# An antibody Fv against a Paenibacillus phage portal protein

An asparagine in a loop of the target draws contacts from both chains of the starting antibody. The target is a phage portal protein from Paenibacillus, possibly a single domain of it. All structures here are computed, and changes in binding reflect a model's assessment of each mutant's interface, not measurements.

Target sequence: MISEDIKSGMLARLEELEPGYGRYNEQMPGDAQKPAFLVSLVDSTQQKEINRRYRRSMTFAIQFFPDPGSLTQRADCLRMGERLYSQLECVVSDNILYRGSGMKYEVVDEELQFNISFSIRLIHEQETVPSLMETIEQEGHIR

Starting Fv: VH: QVQLQESGAELVRPGASVKLSCKASGYTFDIYLINWVKQRPGQGLEWIGNIVHVNGKTNYNQKFKDKATLTVDKSSNTAYIQLSSPTSEDSAVYYCTRQDFEYFYWGQGTTLTVSA VL: DIQLTQSPALMSASPGEKVTMTCSASSSVVDIYWYQQKPRSSPKPWIYLTSNLASGVPARFSGSGSGTSYSLTISSMEAEDAATYYCQQQRGATLTFGGGTKLELK

Predicted structure:
Amino acid sequence: MISEDIKSGMLARLEELEPGYGRYNEQMPGDAQKPAFLVSLVDSTQQKEINRRYRRSMTFAIQFFPDPGSLTQRADCLRMGERLYSQLECVVSDNILYRGSGMKYEVVDEELQFNISFSIRLIHEQETVPSLMETIEQEGHIR
Amino acid sequence: QVQLQESGAELVRPGASVKLSCKASGYTFDIYLINWVKQRPGQGLEWIGNIVHVNGKTNYNQKFKDKATLTVDKSSNTAYIQLSSPTSEDSAVYYCTRQDFEYFYWGQGTTLTVSA
Amino acid sequence: DIQLTQSPALMSASPGEKVTMTCSASSSVVDIYWYQQKPRSSPKPWIYLTSNLASGVPARFSGSGSGTSYSLTISSMEAEDAATYYCQQQRGATLTFGGGTKLELK
Repeated sequence: MISEDIKSGMLARLEELEPGYGRYNEQMPGDAQKPAFLVSLVDSTQQKEINRRYRRSMTFAIQFFPDPGSLTQRADCLRMGERLYSQLECVVSDNILYRGSGMKYEVVDEELQFNISFSIRLIHEQETVPSLMETIEQEGHIR
Repeated sequence: QVQLQESGAELVRPGASVKLSCKASGYTFDIYLINWVKQRPGQGLEWIGNIVHVNGKTNYNQKFKDKATLTVDKSSNTAYIQLSSPTSEDSAVYYCTRQDFEYFYWGQGTTLTVSA
Repeated sequence: DIQLTQSPALMSASPGEKVTMTCSASSSVVDIYWYQQKPRSSPKPWIYLTSNLASGVPARFSGSGSGTSYSLTISSMEAEDAATYYCQQQRGATLTFGGGTKLELK
């Protein structure tokens, strides 16, 4: 699934940025150690284009939970938000490049809420899935 | 502004391992791909594989999986291709191309000649 | 694997003639890239994403197509356009090249 590939790329990038922080896909345990990131798919839309081409746009949320022992949690979140702007312009998964766009963040209750989108062009979406899924995955360059 | 500088022409005997280099300069993102492409004399272009600069992850054309080894030295922005057990079939020009999303920047090519 | 078949393999055109060459894919692809290569030179990006001209490419060149059928057109042949043209596609991380069309000046 393309959305899982993109999340995998983002999680790998977050590991490079902060190897010691927790990283979670879609769900975070109540006792998860902080600081941590939680990455989730927020929205997926698909628009038909001409000649059997489709554009799929996917928006992801990255929540950052700062160290609860930090005396500067809001500043830590603001700093992280700025780092994510520069560090998520491109992610890679299985040697496919994905371009991030539509980035924004806010800090709410000492937690960072960061949003990022990826837009993928697809061709020939059909109701029978297995062979079309292979085609979609192989053509996953972001514009 | 992106420039690729490849190693010079090589003449090798069959079986002698060879390593070609491709140095990127001009602008450095740490997430890009280096593709390697083979062109035999009078023949077309054949994709060998690629490597992710930031983490060294490789993806190979199945035909070249046992022939080519791709590596990267991240600190020098240099990618390498090593050809094992060369034969005359490996005599070709080898191109590196840097991929930044929809753009491909090509090196000048390195001629490899494997003596008979 | 996607196979790209270029037609014709060899063609000639006089100055001023319209030139069209094709690239056919074994299954649908999203986009085709085109490269121009002259003897003893590296391939040069010519057309990217099916229809966009690379920097410095003359406006007489155009690209079109969708699905499995793509073409490169020169509206009016010039002597400097004599070269071999390759098409390329990318599926996931895998690149595939066509066999080339050699365009000669008549």

Numbering runs sequentially along each chain, not by an antibody scheme. Binder residues are marked VH or VL, and unmarked residues belong to the target. The asparagine is Asn95, flanked by strands carrying Cys90, Val92, Leu97 and Arg99. Each mutant is compared with the parent sequence, the best design so far.

## Around Asn95 and Leu97

For VH Leu33 to Pro with VH Phe101 to Leu, the interface is predicted to bind far worse. In the parent, VH Leu33 in CDR-H1 rests on Asn95 and Leu97, while VH Phe101 in CDR-H3 covers Cys90, Leu97, Tyr98 and Arg99. The mutant has no reliable placement. Proline may strain the backbone and leucine offers less surface than the ring, so either could be responsible.

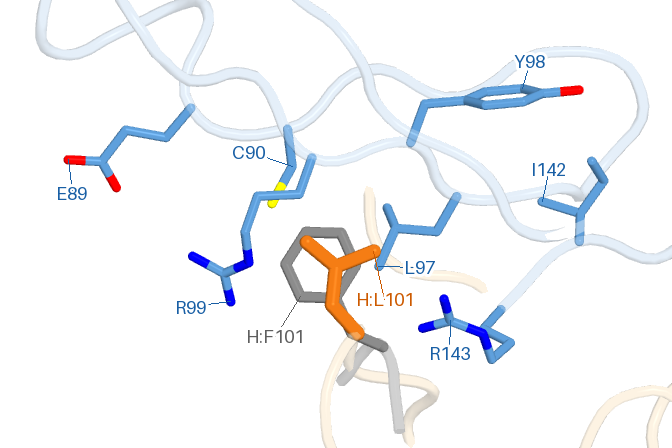
VH Phe101 to Leu near Cys90, Leu97, Tyr98 and Arg99, with the old side chain gray, the new one orange and target residues blue. Throughout, dashed lines are the polar contacts of just the one model drawn; the text follows the consensus of the predictions, so the two can differ.

Introducing VH Leu33 to Phe and VL Asp31 to Ile sharply lowers predicted affinity. The docking becomes uncertain. Phenylalanine may crowd Asn95 and Leu97, and isoleucine in CDR-L1 cannot replace the aspartate's salt bridge to Arg121.

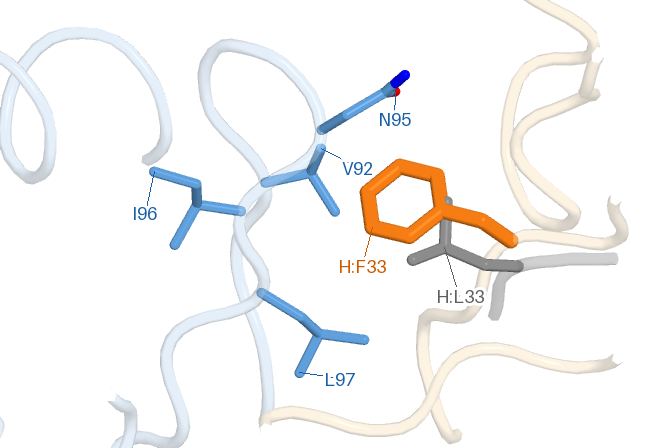
VH Leu33 to Phe beside Val92, Asn95 and Leu97.

Predicted affinity after VH Val52 to Ile and VH Thr58 to Val stands far below that of the parent sequence. In CDR-H2, the original valine lies against Val92 and Asn95, and the threonine only grazes Asn95. Adding a carbon and replacing a hydroxyl are modest changes, yet no dependable complex emerges. The fit here may be tight.

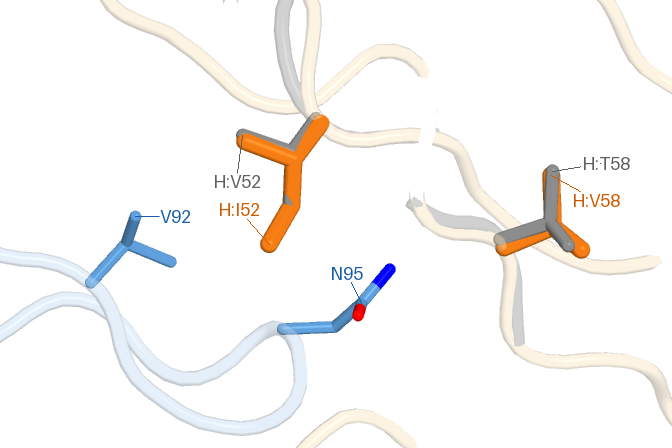
VH Val52 to Ile and VH Thr58 to Val near Val92 and Asn95.

## CDR-L3 and the neighboring VH loops

The modelled effect of VL Arg91 to Tyr on binding is about neutral. This CDR-L3 arginine forms a salt bridge with Glu139, near the target's C-terminus, whereas the tyrosine finds no lasting partner. The bridge appears dispensable, and the parent is retained.

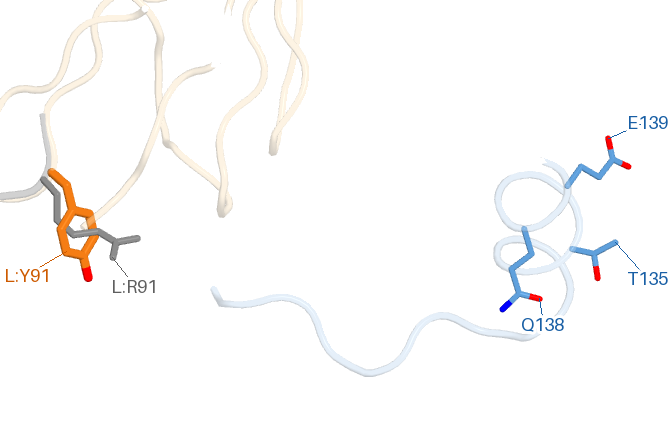
VL Arg91 to Tyr near Thr135, Gln138 and Glu139.

With VH Leu33 to His and VL Arg91 to Gln, the Fv is predicted to bind much worse. No clear binding mode remains. Since the Glu139 bridge can be lost at little cost, suspicion falls on the polar histidine replacing leucine against Leu97, although the pair does not isolate it.

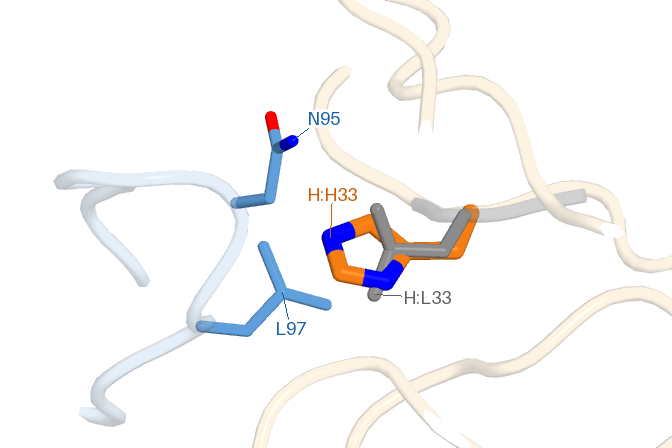
VH Leu33 to His beside Asn95 and Leu97.

Introducing VH Gln99 to Arg and VL Ala93 to Ser greatly reduces expected affinity. The CDR-H3 glutamine brushes Leu97 and His141, and the CDR-L3 alanine sits against Asn95. The mutant cannot be placed with confidence, perhaps because a long cation or an added hydroxyl suits these spaces poorly.

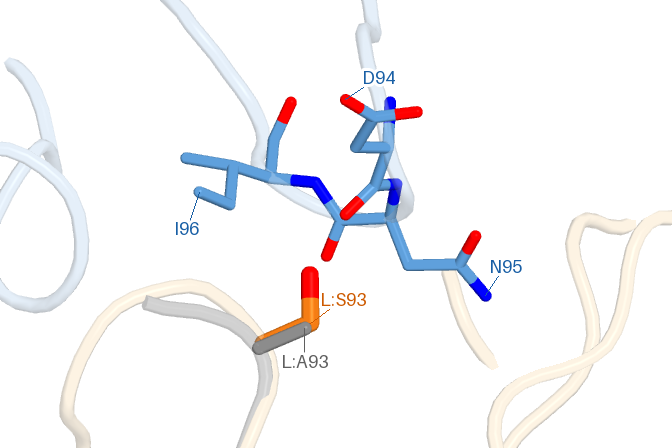
VL Ala93 to Ser beside Asp94, Asn95 and Ile96.

## CDR-H3 and the Cys90 to Arg99 surface

Predicted affinity after VH Asp100 to Trp stands above that of the parent. The aspartate only skims Leu97, while the tryptophan lightly reaches Cys90, Leu97 and Arg99. Elsewhere, VH Ile31 gains packing on Val91 and VH Asp30 loses its salt bridge to Arg13. Replacing a charge with an aromatic ring plausibly suits this partly nonpolar surface, though such light contacts explain the gain only in part. This mutant becomes the parent sequence.

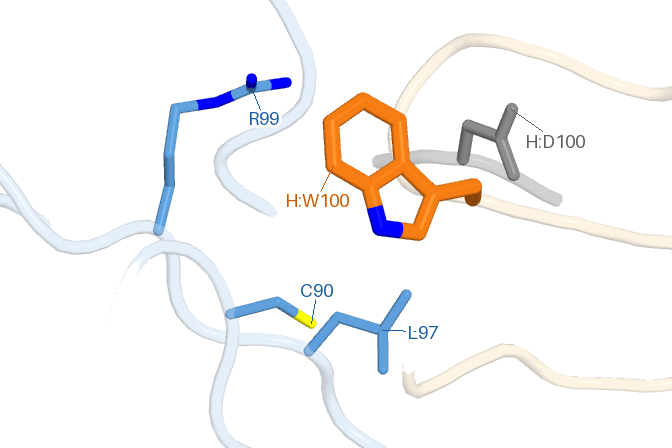
VH Asp100 to Trp near Cys90, Leu97 and Arg99.

The computed effect of VH Ile31 to Pro with VH Phe101 to Ile is strongly detrimental. The parent's CDR-H1 isoleucine packs against Arg13, Cys90, Val91 and Val92, so both mutations alter broad contacts, and the docking is left unresolved. Again an aliphatic replacement for the ring comes paired with a proline, which keeps the cause ambiguous.

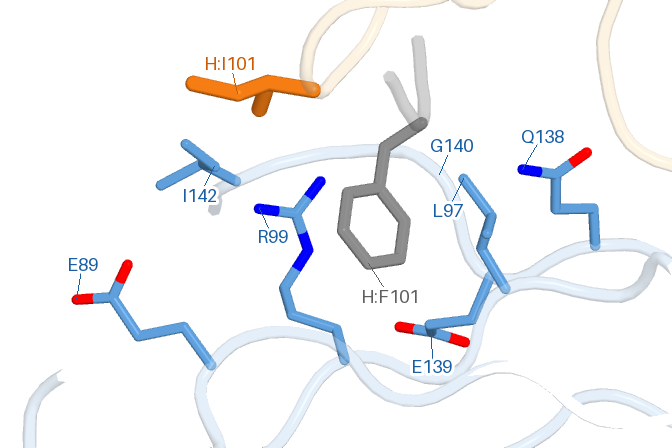
VH Phe101 to Ile near Glu89, Leu97 and Arg99.

For VH Val54 to Ile with VH Glu102 to Arg, modelled binding is far weaker. The CDR-H2 valine hardly meets Glu16. The CDR-H3 glutamate, however, pairs with Arg99, packs against Gly140 and His141, and hydrogen bonds to the Ile142 backbone. Charge reversal beside Arg99 is the likelier reason that no convincing complex forms.

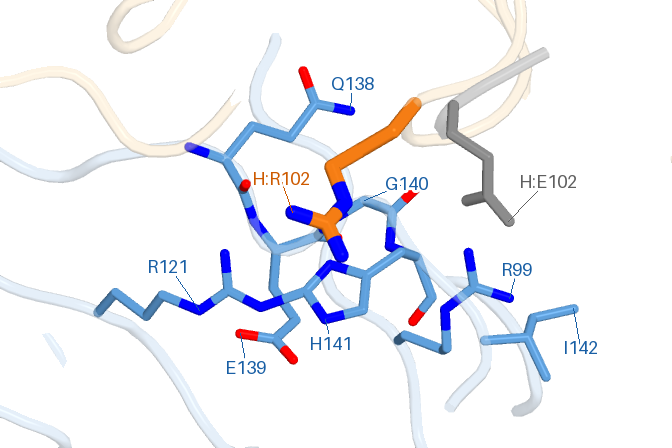
VH Glu102 to Arg near Arg99, Gly140, His141 and Ile142.

Introducing VH Tyr103 to Gly steeply lowers predicted affinity. The tyrosine makes only glancing contact with Ile142, too little to explain why the mutant has no settled position. It may support the shape of CDR-H3, which glycine would loosen.

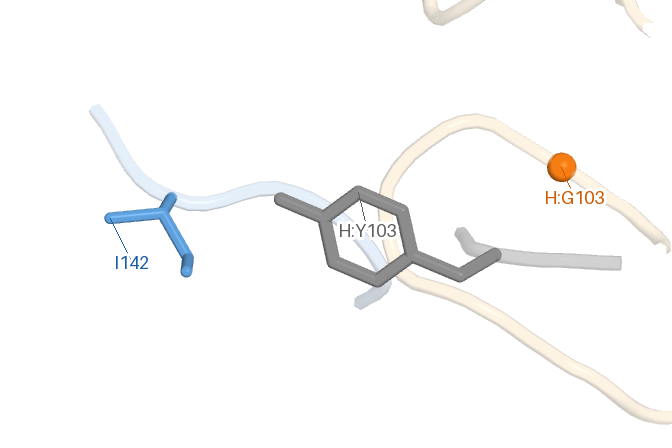
VH Tyr103 to Gly near Ile142.

## CDR-H2 and the target's C-terminal stretch

Expected affinity after VH Asn50 to Glu and VL Arg91 to Asn stands far below the parent's. VH Asn50 hydrogen bonds to Asn95. In this parent, VL Arg91 bridges to Glu125 and Glu137 and packs against Thr135 and Glu137. The mutant yields no trustworthy complex, possibly because glutamate is too long for the Asn95 contact and brings a negative charge toward Asp94. The lost bridges may also contribute.

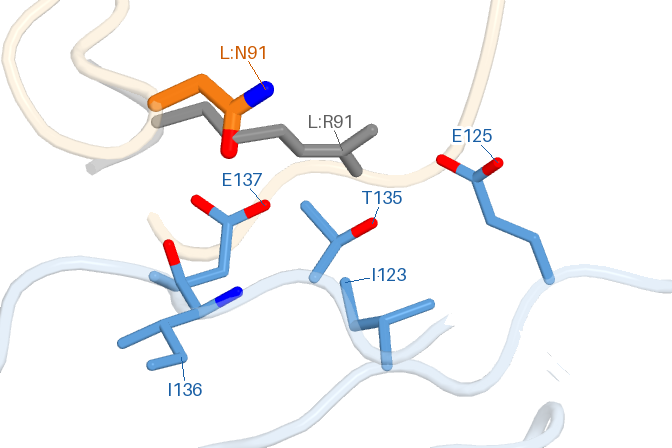
VL Arg91 to Asn near Glu125, Thr135 and Glu137.

The predicted effect of VH Ile51 to Asp with VH Thr58 to Ser is heavily unfavorable. Both original residues make only marginal contact with Asn95, so direct contacts do not explain the uncertain docking. Position 51 commonly faces into the VH domain, where a charge could unsettle CDR-H2.

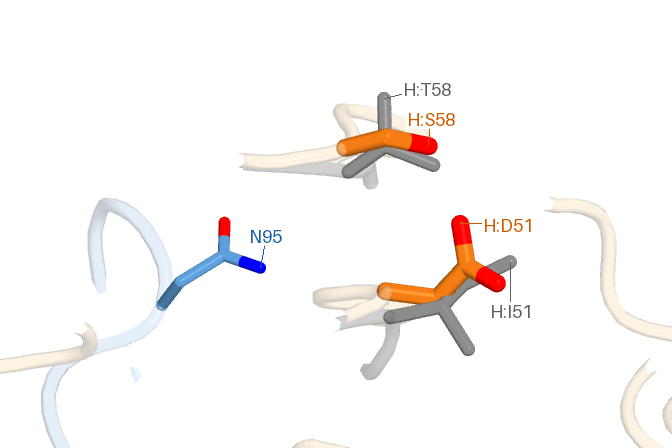
VH Ile51 to Asp and VH Thr58 to Ser near Asn95.

For VH Asn59 to Trp with VL Arg91 to Tyr, the interface is predicted to bind better. The larger CDR-H2 side chain extends its packing from Asn95 to Asp94 as well. The tyrosine trades the arginine's salt bridges for packing on Arg143 and a hydrogen bond to its backbone, while VH Ile31 loses Val91. Either aromatic residue could help, since the tyrosine's neutral result came in an earlier parent. Both are carried forward.

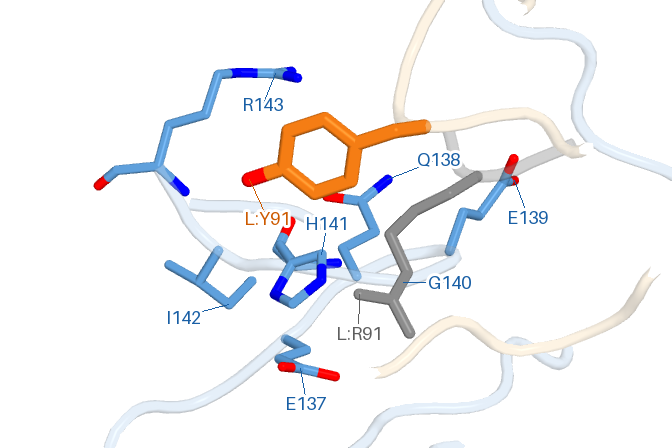
VL Arg91 to Tyr near the target stretch from Glu137 to Arg143.

## CDR-L1, CDR-H1 and the adjoining loops

Introducing VH Phe29 to Asn and VL Val30 to Leu raises predicted affinity. Neither residue at VH position 29, in CDR-H1, holds a steady target contact. The CDR-L1 leucine keeps the valine's backbone hydrogen bond to Arg53 and its packing on Arg121 and Ile123, and adds packing on Arg53. Its longer reach is a plausible explanation, though an indirect effect of the asparagine remains possible. The pair joins the parent sequence.

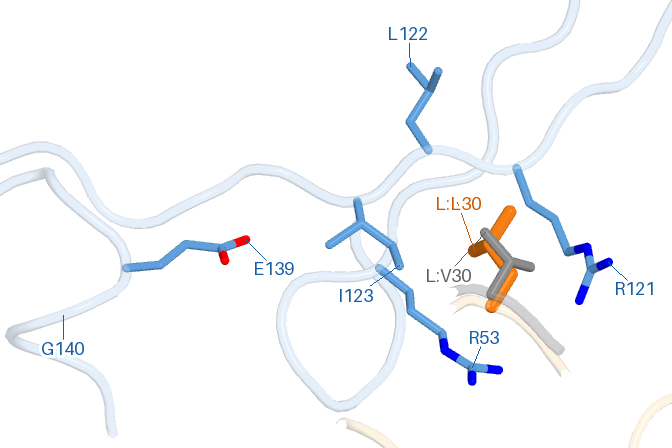
VL Val30 to Leu beside Arg53, Arg121 and Ile123.

Computed affinity after VH Ile31 to Val and VH Trp59 to Asn stands about level with the parent's. Valine preserves the packing on Arg13, Cys90 and Val92, while asparagine keeps Asn95 and gives up Asp94. This suggests that the tryptophan is not essential, unless the valine offsets its loss. The parent stays unchanged.

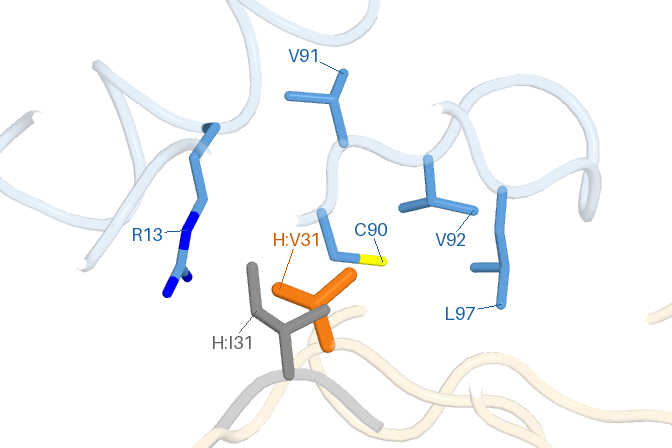
VH Ile31 to Val beside Arg13, Cys90 and Val92.

The modelled effect of VH Ile31 to Glu is severely detrimental. No reliable pose survives. Although Arg13 offers a potential ionic partner, this position also lies against Cys90 and Val92, where a carboxylate would probably lose water without compensation.

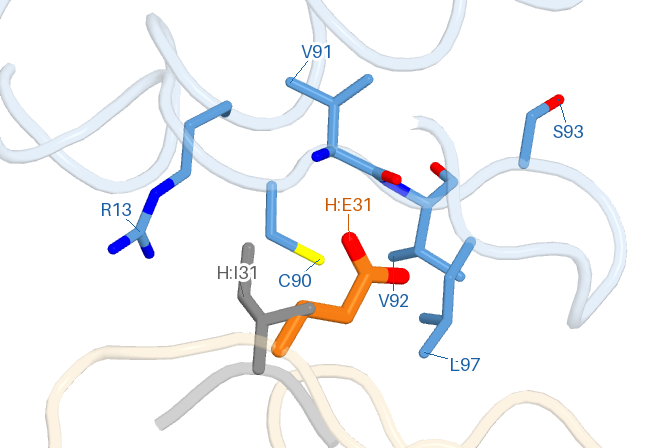
VH Ile31 to Glu near Arg13, Cys90 and Val92.

With VH Asn50 to Thr and VH Trp100 to Gly, the Fv is expected to bind far worse. Its placement is again uncertain. The shorter threonine may miss the hydrogen bond to Asn95, while glycine removes the light cover over Cys90, Leu97 and Arg99 and makes CDR-H3 more flexible. Their effects cannot be separated.

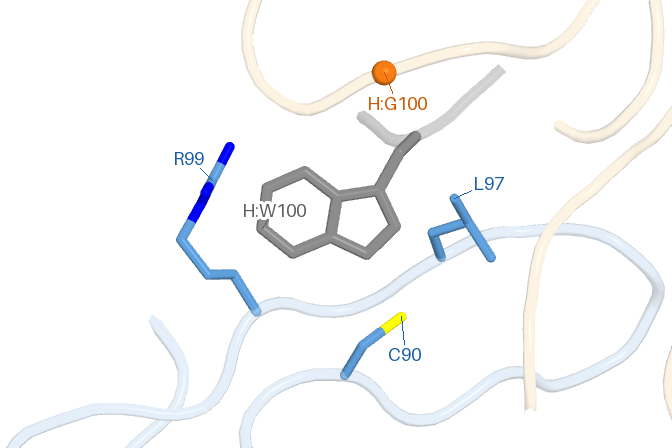
VH Trp100 to Gly near Cys90, Leu97 and Arg99.

## The interface as a whole

The best design combines VH Phe29 to Asn, VH Asn59 to Trp, VH Asp100 to Trp, VL Val30 to Leu and VL Arg91 to Tyr. It is predicted to bind far better than the starting Fv, with a confidently modelled interface.

Final Fv: VH: QVQLQESGAELVRPGASVKLSCKASGYTNDIYLINWVKQRPGQGLEWIGNIVHVNGKTWYNQKFKDKATLTVDKSSNTAYIQLSSPTSEDSAVYYCTRQWFEYFYWGQGTTLTVSA VL: DIQLTQSPALMSASPGEKVTMTCSASSSVLDIYWYQQKPRSSPKPWIYLTSNLASGVPARFSGSGSGTSYSLTISSMEAEDAATYYCQQQYGATLTFGGGTKLELK

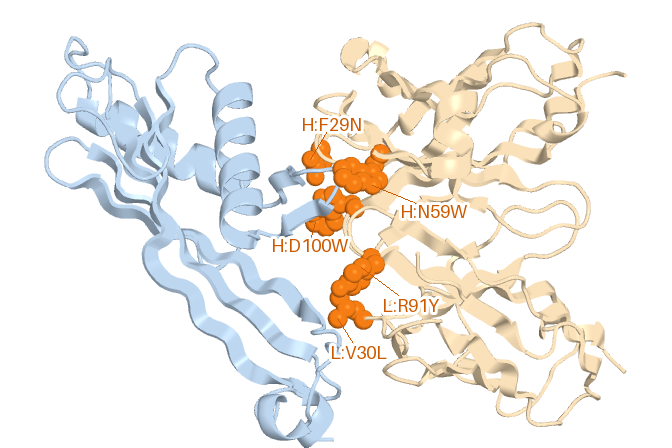
The whole final complex, with the target pale blue, the binder pale orange and side chains that differ from the start as orange spheres.

The predictions favor keeping Asn95 closely surrounded. VH Asn50 and the VH Lys57 backbone supply hydrogen bonds, while VH Leu33, VH Val52, VH Trp59 and VL Ala93 pack around it. On the neighboring strands, they favor isoleucine or valine at VH 31, an aromatic ring at VH 101 and tryptophan over aspartate at VH 100. VL Leu30 adds nonpolar packing against Arg53, Arg121 and Ile123.

Acidic side chains meet the target's arginines: VH Asp30 pairs with Arg13 in the final model, VH Glu102 with Arg99 and VL Asp31 with Arg121. Contacts with the C-terminal stretch shift between models and look less dependable.

The clearest changes to avoid are a negative charge at VH 31 and glycine at VH 103. On the weaker evidence of paired mutations, the predictions also disfavor prolines in CDR-H1, replacing VH Leu33, VH Asn50 or VH Phe101, and putting a positive charge opposite Arg99.